# Fitting a nanobody to the strands and loops of a UPF0235 protein

The surface this nanobody covers is a patch of beta strands and their neighbouring loops, offering a mix of hydrophobic side chains, hydroxyl groups and charges. It belongs to the UPF0235 protein HPP66_09035 from Planctomycetota.

Target sequence: MSNLAVQEINGGVVFTAKIVPGSRQTCVCGLLDEMLKIKVSAPPEKGKANKSLLDFLAKQLGVKKNAVSIISGKTSAVKSVQVLGISVEHLSKKLNLNKQSSDQ

Starting nanobody: EVQLVESGGGLVQPGGSLRLSCAASGFTVSSIEMSWVRQAPGKGLEWIGEISPSGSTYYNPSLKSLVTISRDNSKNTLYLQMNSLRAEDTATYYCTAISLRSPRFPRGRIYWGQGTTVTVSS

In silico complex, binder last:
């Protein structure tokens, strides 16, 4: 049903993430309003929460930590995230977004 | 309706200074987090810094000594002061309004301006 709104840029992709309070583990929890819903175990709003988020995404996407950055919304629950060195297709595959039931 | 219009770009010599403006309409600049972002030709987007509703500022460490973000609530305008400019600061500069809620987007979205171009040339 819902799709992640992703913009291809020169050298990477940009998408929007919605950060929500989570339990013990940081995880990708699907999509919300064309945003990637991510539960974060660390407290929000501090630099540690942002670093934890970026480290998590780099691991999930198989890229170096410095390839992932927050380009807007550093202190907000809604963040614009850039990932360099990947394509929209790679992003969708790594986050398992192609398994949506949109054929109906 | 939300609009962000950047201005103040142009040609500047290395070592010079420039102040960019971002005129906002459809919301109050002090009500939401706002940021500056830039894109150099052929490169990805680079976060410059942000200002919170309370007025706290946060900067990209690599740019911290060169930039200052401020706002003028009476003009509903956000500013980016840039000093000691270098050729690598040549870019299109954008302002953003972060997580604005509206009847169309009750959970919020990020708004971007059209950008203003700065060229630093020696």
């Amino acid at each position: 049903m819902s799709n992640l709104a992703v913009q291809e840029i020169n050298g990477g992709v940009v998408f929007t993430a919605k950060i929500v309070p989570g339990s013990r583990q940081t995880c990708v929890c699907g999509l919300l309003d064309e945003m990637l819903k991510i539960k974060v175990s660390a407290p929000p709003e501090k630099g540690k929460a942002n670093k934890s988020l970026l480290d998590f995404l780099a691991k999930q996407l198989g890229v170096k930590k410095n390839a992932v950055s927050i380009i807007s919304g550093k202190t907000s629950a809604v963040k614009s995230v850039q990932v360099l060195g990947i394509s929209v297709e790679h992003l969708s595959k790594k986050l398992n977004l192609n398994k949506q039931s949109s054929d109906q | 309706e939300v609009q962000l219009v950047e201005s103040g770009g142009g040609l500047v010599q290395p070592g010079g200074s420039l102040r960019l403006s971002c005129a906002a309409s459809g919301f109050t600049v002090s009500s939401i987090e706002m940021s500056w972002v830039r894109q150099a030709p052929g490169k990805g987007l680079e976060w410059i810094g942000e200002i919170s509703p309370s007025g706290s500022t946060y900067y990209n460490p690599s740019l911290k000594s060169l930039v200052t973000i401020s706002r003028d609530n009476s003009k509903n305008t956000l500013y980016l002061q840039m000093n000691s400019l270098r050729a690598e600061d040549t870019a299109t500069y954008y302002c953003t309004a972060i997580s604005l809620r509206s009847p169309r987007f009750p959970r919020g979205r990020i708004y971007w301006g059209q950008g203003t171009t700065v060229t630093v040339s020696s």

Every structure and binding effect described here is computed, not measured. Numbering runs sequentially along each chain, without an antibody scheme. Each round mutates the incumbent, the best nanobody so far.

## The strand surface

Round 1. Problem: What do E33→A in CDR1 and S99→M in CDR3 do?

Solution: The ranking holds steady, and the incumbent stays. Binder E33 gives up contact with target G73 and a hydrogen bond to T75, while position 99 leaves target V78. These contacts appear dispensable.

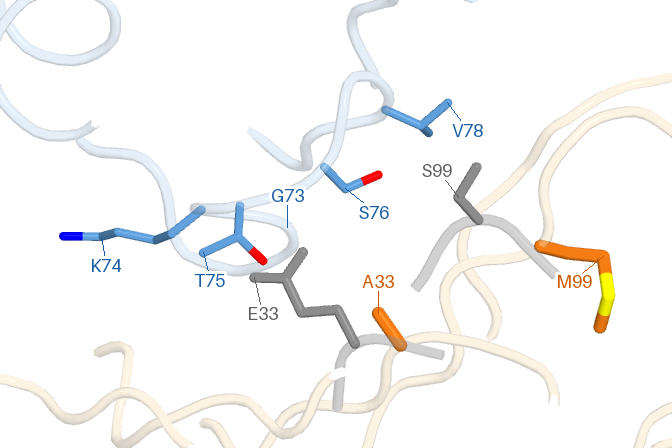
E33→A and S99→M (old side chains gray, new orange) with target G73, T75 and V78 (blue). Throughout, dashed lines are the polar contacts of just the one model drawn; a bond that most other predictions lack is treated as absent in the text.

Round 2. Problem: How do I98→T and I110→T in CDR3 fare?

Solution: They bring a predicted gain and are kept. The isoleucines lay against target G73 and V78–S80. Now T98 hydrogen-bonds to target S72 and touches V78, while T110 bonds to target S80. Pairing hydroxyls probably suits these strands, though neither mutation is tested alone.

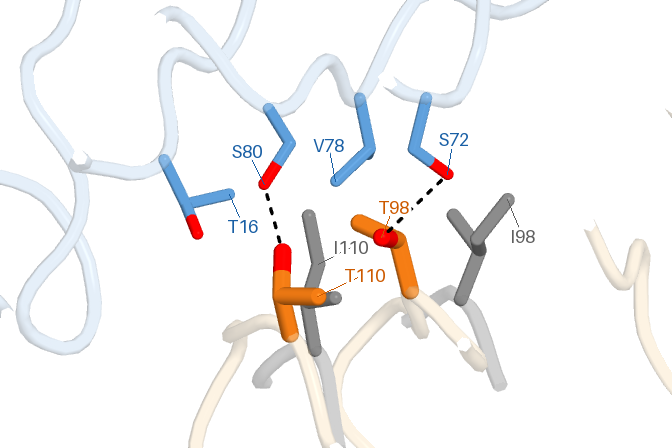
I98→T and I110→T with target T16, S72, V78 and S80.

Round 3. Problem: What follows from S35→Y in CDR1?

Solution: Computed binding drops sharply. Tyrosine touches target S72 and G73 but lacks serine's hydrogen bond to S72, and binder E50 loses its bonds to the target's G73 and K74 backbone. The ring is probably too bulky here.

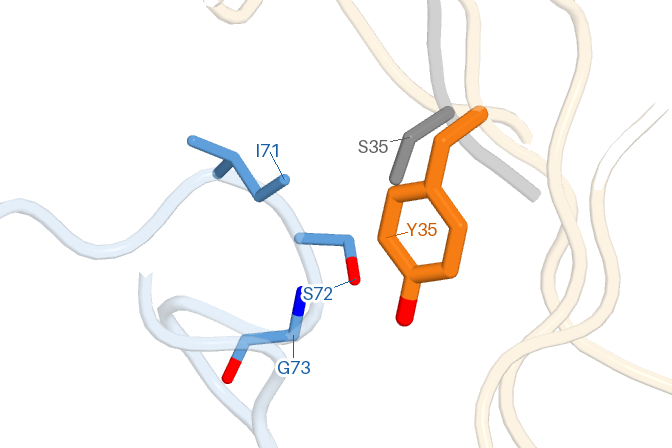
S35→Y with target I71, S72 and G73.

## CDR3 and its surroundings

Round 4. Problem: What about I32→Q in CDR1 with R104→G and F105→Y in CDR3?

Solution: The trio ranks higher and is carried forward. None of these positions holds a lasting target contact before or after, so the effect may be indirect. Binder S99, P106 and R107 gain contacts with target V78, E34 and D33, respectively.

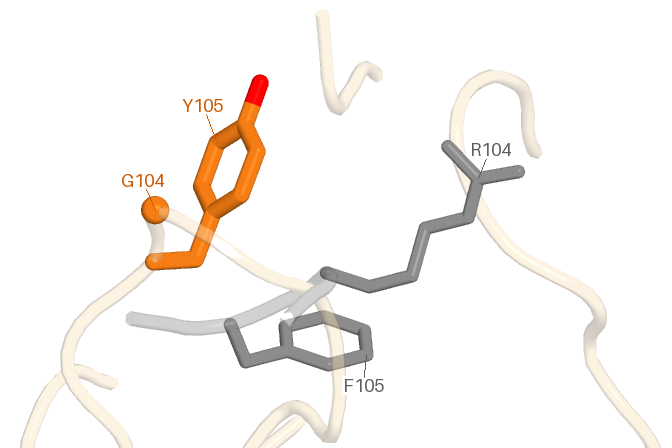
F105→Y and R104→G, with no target residue near enough to draw.

Round 5. Problem: How does S35→E combine with P106→K and R107→N in CDR3?

Solution: The predicted loss is large. E35 still bonds to target S72 and N107 bonds to target D33, but position 106 leaves target E34 and the nanobody shifts, weakening CDR2's contacts. New hydrogen bonds apparently cannot offset that disturbance.

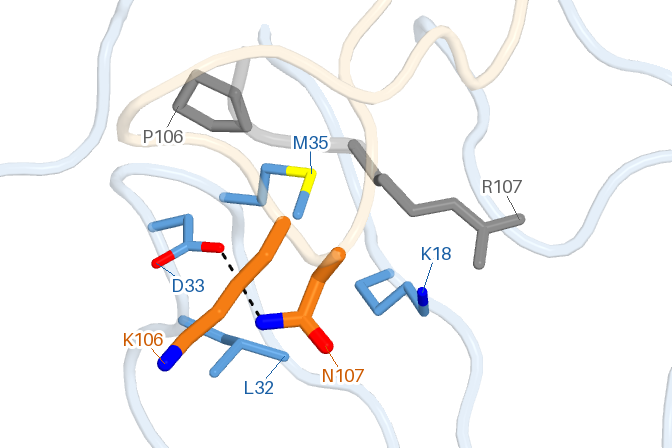
R107→N and P106→K with target K18, L32, D33 and M35.

Round 6. Problem: What does S99→G do in CDR3?

Solution: Computed binding goes up, giving a new incumbent. Contact with target V78 nearly vanishes, while binder P106 gains target D33. Glycine's flexibility may let the loop settle differently, an option that methionine in round 1 would not offer.

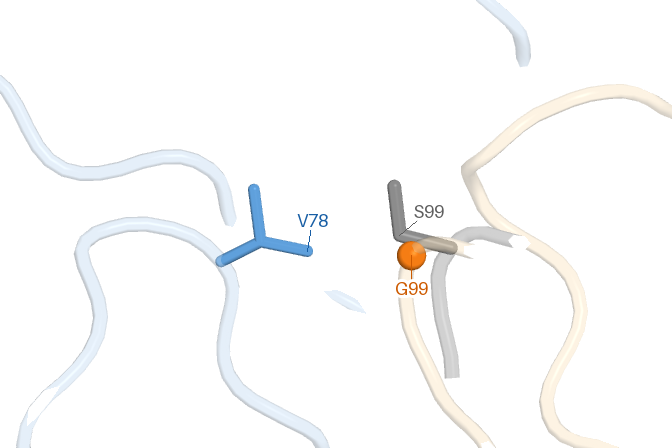
S99→G with target V78.

## The target loops around T75 and D33

Round 7. Problem: Where do E50→Q and Y58→L in CDR2 leave the design?

Solution: It ranks about level, so neither is kept. Q50 retains hydrogen bonds to target K74 and T75 but loses G73, and leucine only grazes target T75, where tyrosine rested. The remaining bonds may suffice.

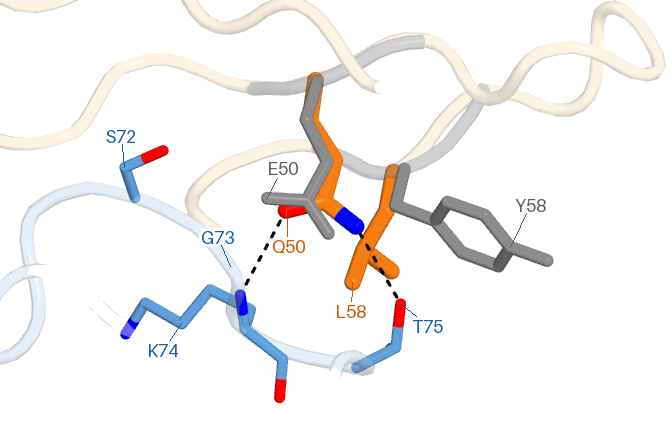
E50→Q and Y58→L with target G73, K74 and T75.

Round 8. Problem: What comes of Y58→R, P106→L and R107→I?

Solution: This is a far poorer predicted binder. In the incumbent, Y58 meets target T75, P106 meets target D33 and E34, and R107 lies against target D33 and M35. The variant cannot be placed reliably, so its contacts offer no explanation.

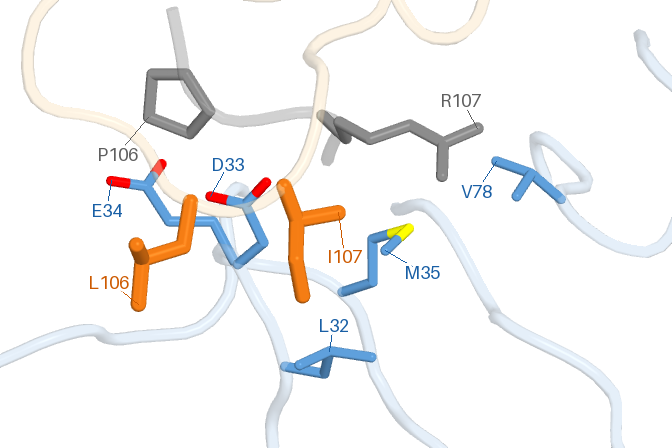
R107→I and P106→L, overlaid on the incumbent's pose, with target D33, E34 and M35.

Round 9. Problem: How does CDR3 respond to L100→P and R107→Y?

Solution: The design ranks far lower. Position 100 has no stable contact either way. Y107 touches target L32 and D33 but lacks the backbone bonds that R107 made to D33, and binder S35 loses its bond to target S72. Either mutation could be reshaping the loop.

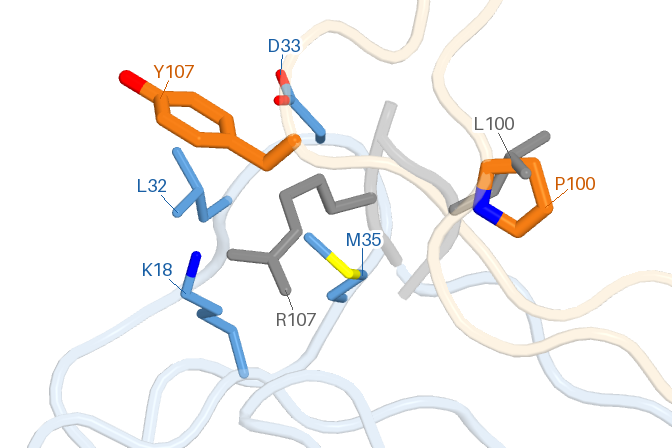
R107→Y and L100→P with target K18, L32, D33 and M35.

Round 10. Problem: What happens with T28→S in CDR1, plus G99→P and R107→N?

Solution: The predicted effect is negative. Position 28 stays out of contact, and N107 merely brushes target D33 and E34. Binder P106 leaves both, and T98 loses its bond to target S72. Rigid proline, shorter asparagine or both may unseat CDR3.

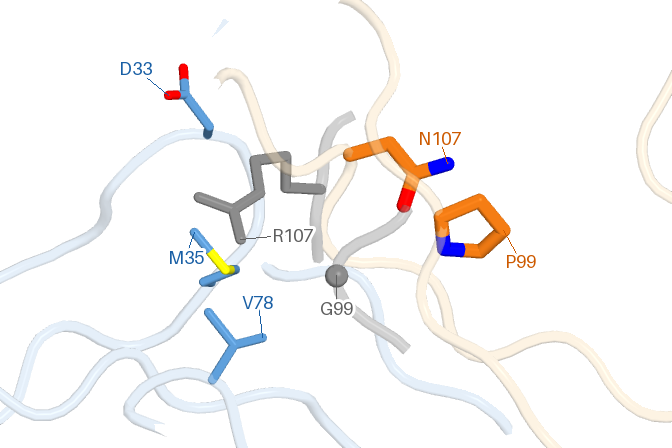
R107→N and G99→P with target D33, M35 and V78.

Round 11. Problem: And P106→E with R109→L, both in CDR3?

Solution: Computed binding goes down. Position 109 trades a salt bridge with target E34 for contact with target A5 and Q7, while position 106 loses target D33 and E34. Adding an acid and removing a base plausibly disfavors this acidic loop.

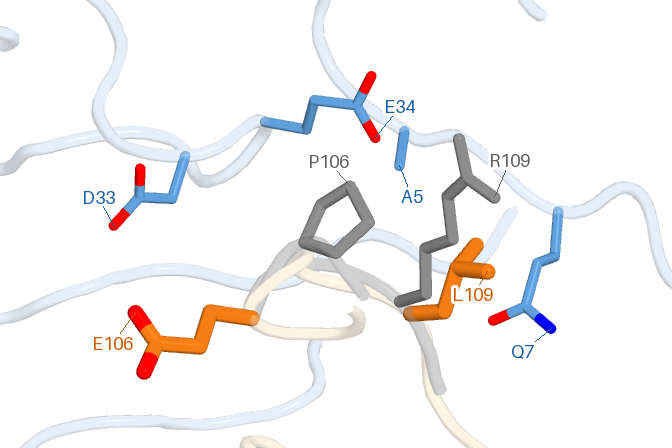
R109→L and P106→E with target A5, Q7, D33 and E34.

Round 12. Problem: What is the effect of Y58→L with G108→L and R109→Y?

Solution: A large predicted loss follows. L58 still touches target T75, which points suspicion at CDR3. L108 meets target M35 but forfeits glycine's backbone bonds to target T16 and D33, and Y109 cannot make the salt bridge.

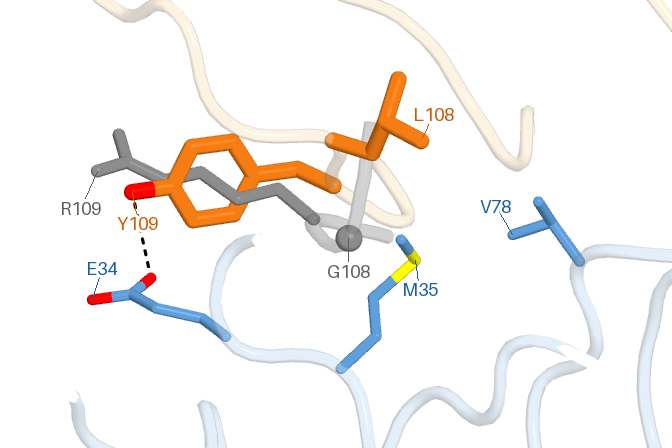
G108→L and R109→Y with target E34, M35 and V78.

Round 13. Problem: How do T57→I in CDR2 and R107→N compare with the incumbent?

Solution: They rank lower. Position 57 holds no contact in either form. N107 hydrogen-bonds to target D33, but arginine's backbone pairing there and its contact with target M35 are gone, making this mutation the likelier cause.

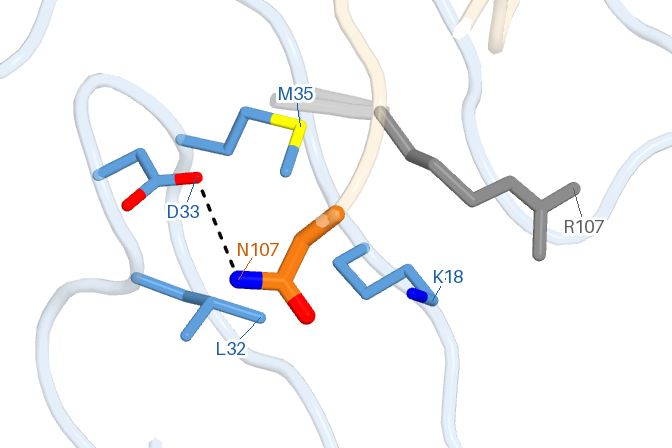
R107→N with target K18, L32, D33 and M35.

## The strands around target T16 and S80

Round 14. Problem: What changes with binder E33→D and T110→I?

Solution: Predicted binding is essentially unchanged, and the incumbent remains. Binder position 33 stays marginal. I110 keeps the backbone bond to target Q7 and swaps hydrogen bonds with target T16 and S80 for packing against V14 and F15, perhaps an even trade.

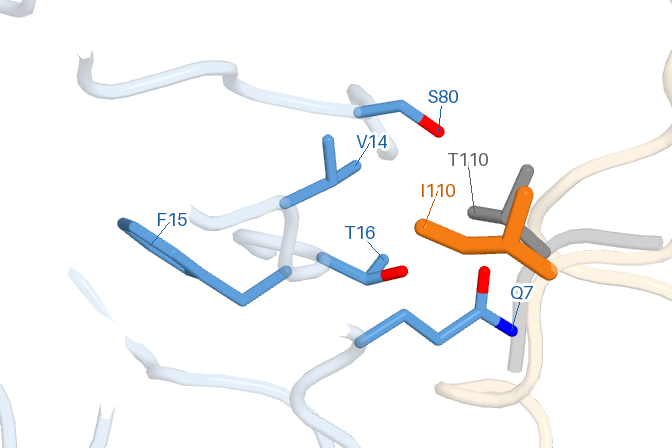
T110→I with target Q7, V14, F15, T16 and S80.

Round 15. Problem: What results from R107→H and T110→D?

Solution: The pair makes a poorer predicted binder. D110 still bonds to target T16 and S80 but loses Q7, and H107 keeps target D33 but loses M35. Framework V37 and L45 also part from target I71 and I9, suggesting a wider disturbance.

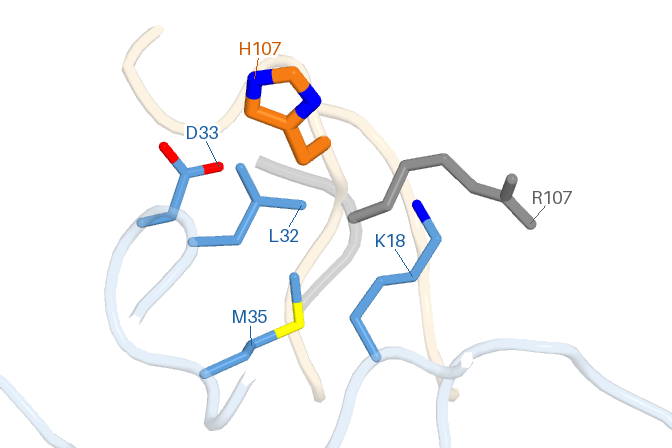
R107→H with target K18, L32, D33 and M35.

## CDR2 and CDR3 together

Round 16. Problem: How does the design take E50→D, Y58→D and G108→L?

Solution: Computed binding falls steeply. D50 loses glutamate's bonds to the target's G73–T75 backbone, probably for lack of reach, and D58 leaves target T75. L108 touches target V78 but again lacks glycine's backbone bonds. Any of these could contribute.

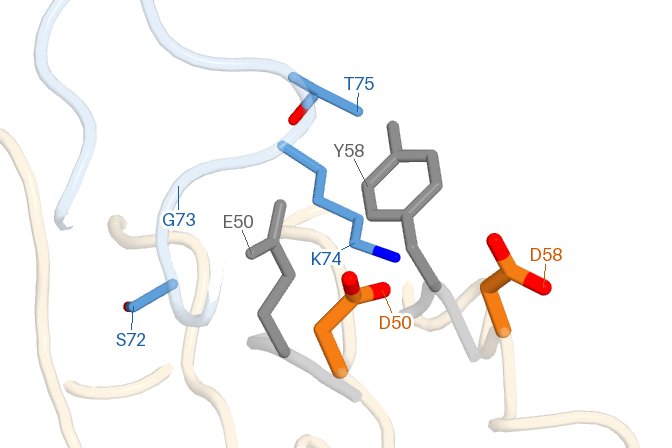
E50→D and Y58→D with target G73, K74 and T75.

Round 17. Problem: What do Y58→N, P106→N and R107→N produce?

Solution: The predicted effect is strongly negative. N107 bonds to target K18 and D33, but N58 loses target T75 and N106 only skims target D33. Small polar amides seem unable to replace the packing of the tyrosine and proline rings.

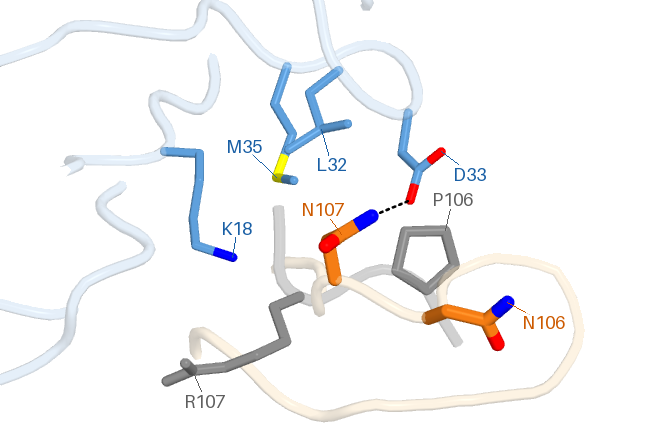
R107→N and P106→N with target K18, L32, D33 and M35.

## The whole interface

The best design comes from round 6 and carries I32→Q, I98→T, S99→G, R104→G, F105→Y and I110→T. It ranks far above the start, with a confidently predicted interface.

Final nanobody: EVQLVESGGGLVQPGGSLRLSCAASGFTVSSQEMSWVRQAPGKGLEWIGEISPSGSTYYNPSLKSLVTISRDNSKNTLYLQMNSLRAEDTATYYCTATGLRSPGYPRGRTYWGQGTTVTVSS

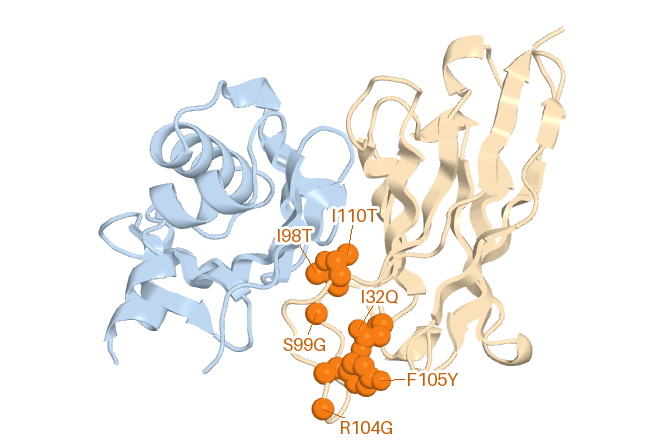
The final complex, with the target pale blue, the binder pale orange and side chains that differ from the start as orange spheres.

On the strands, the predictions favor hydrophobic framework residues (V37, L45, W47 and W112) around target I71, and small hydroxyl side chains at binder 35 and 98 facing target S72. Binder 110 accepts threonine or isoleucine. At the target's G73–T75 loop, they favor the reach of binder E50 and the packing of Y58, with glutamine and leucine a tolerated pair.

At the target's acidic D33–E34 loop, they favor binder P106, R107, G108 and R109, which supply packing, backbone hydrogen bonds and a salt bridge, with glycine at 99 earlier in CDR3. Every variant altering that stretch from 106 to 109 ranks lower, though always with several mutations at once. The predictions also argue against a bulky ring at binder 35 and, less directly, against short polar side chains at 50 and 58.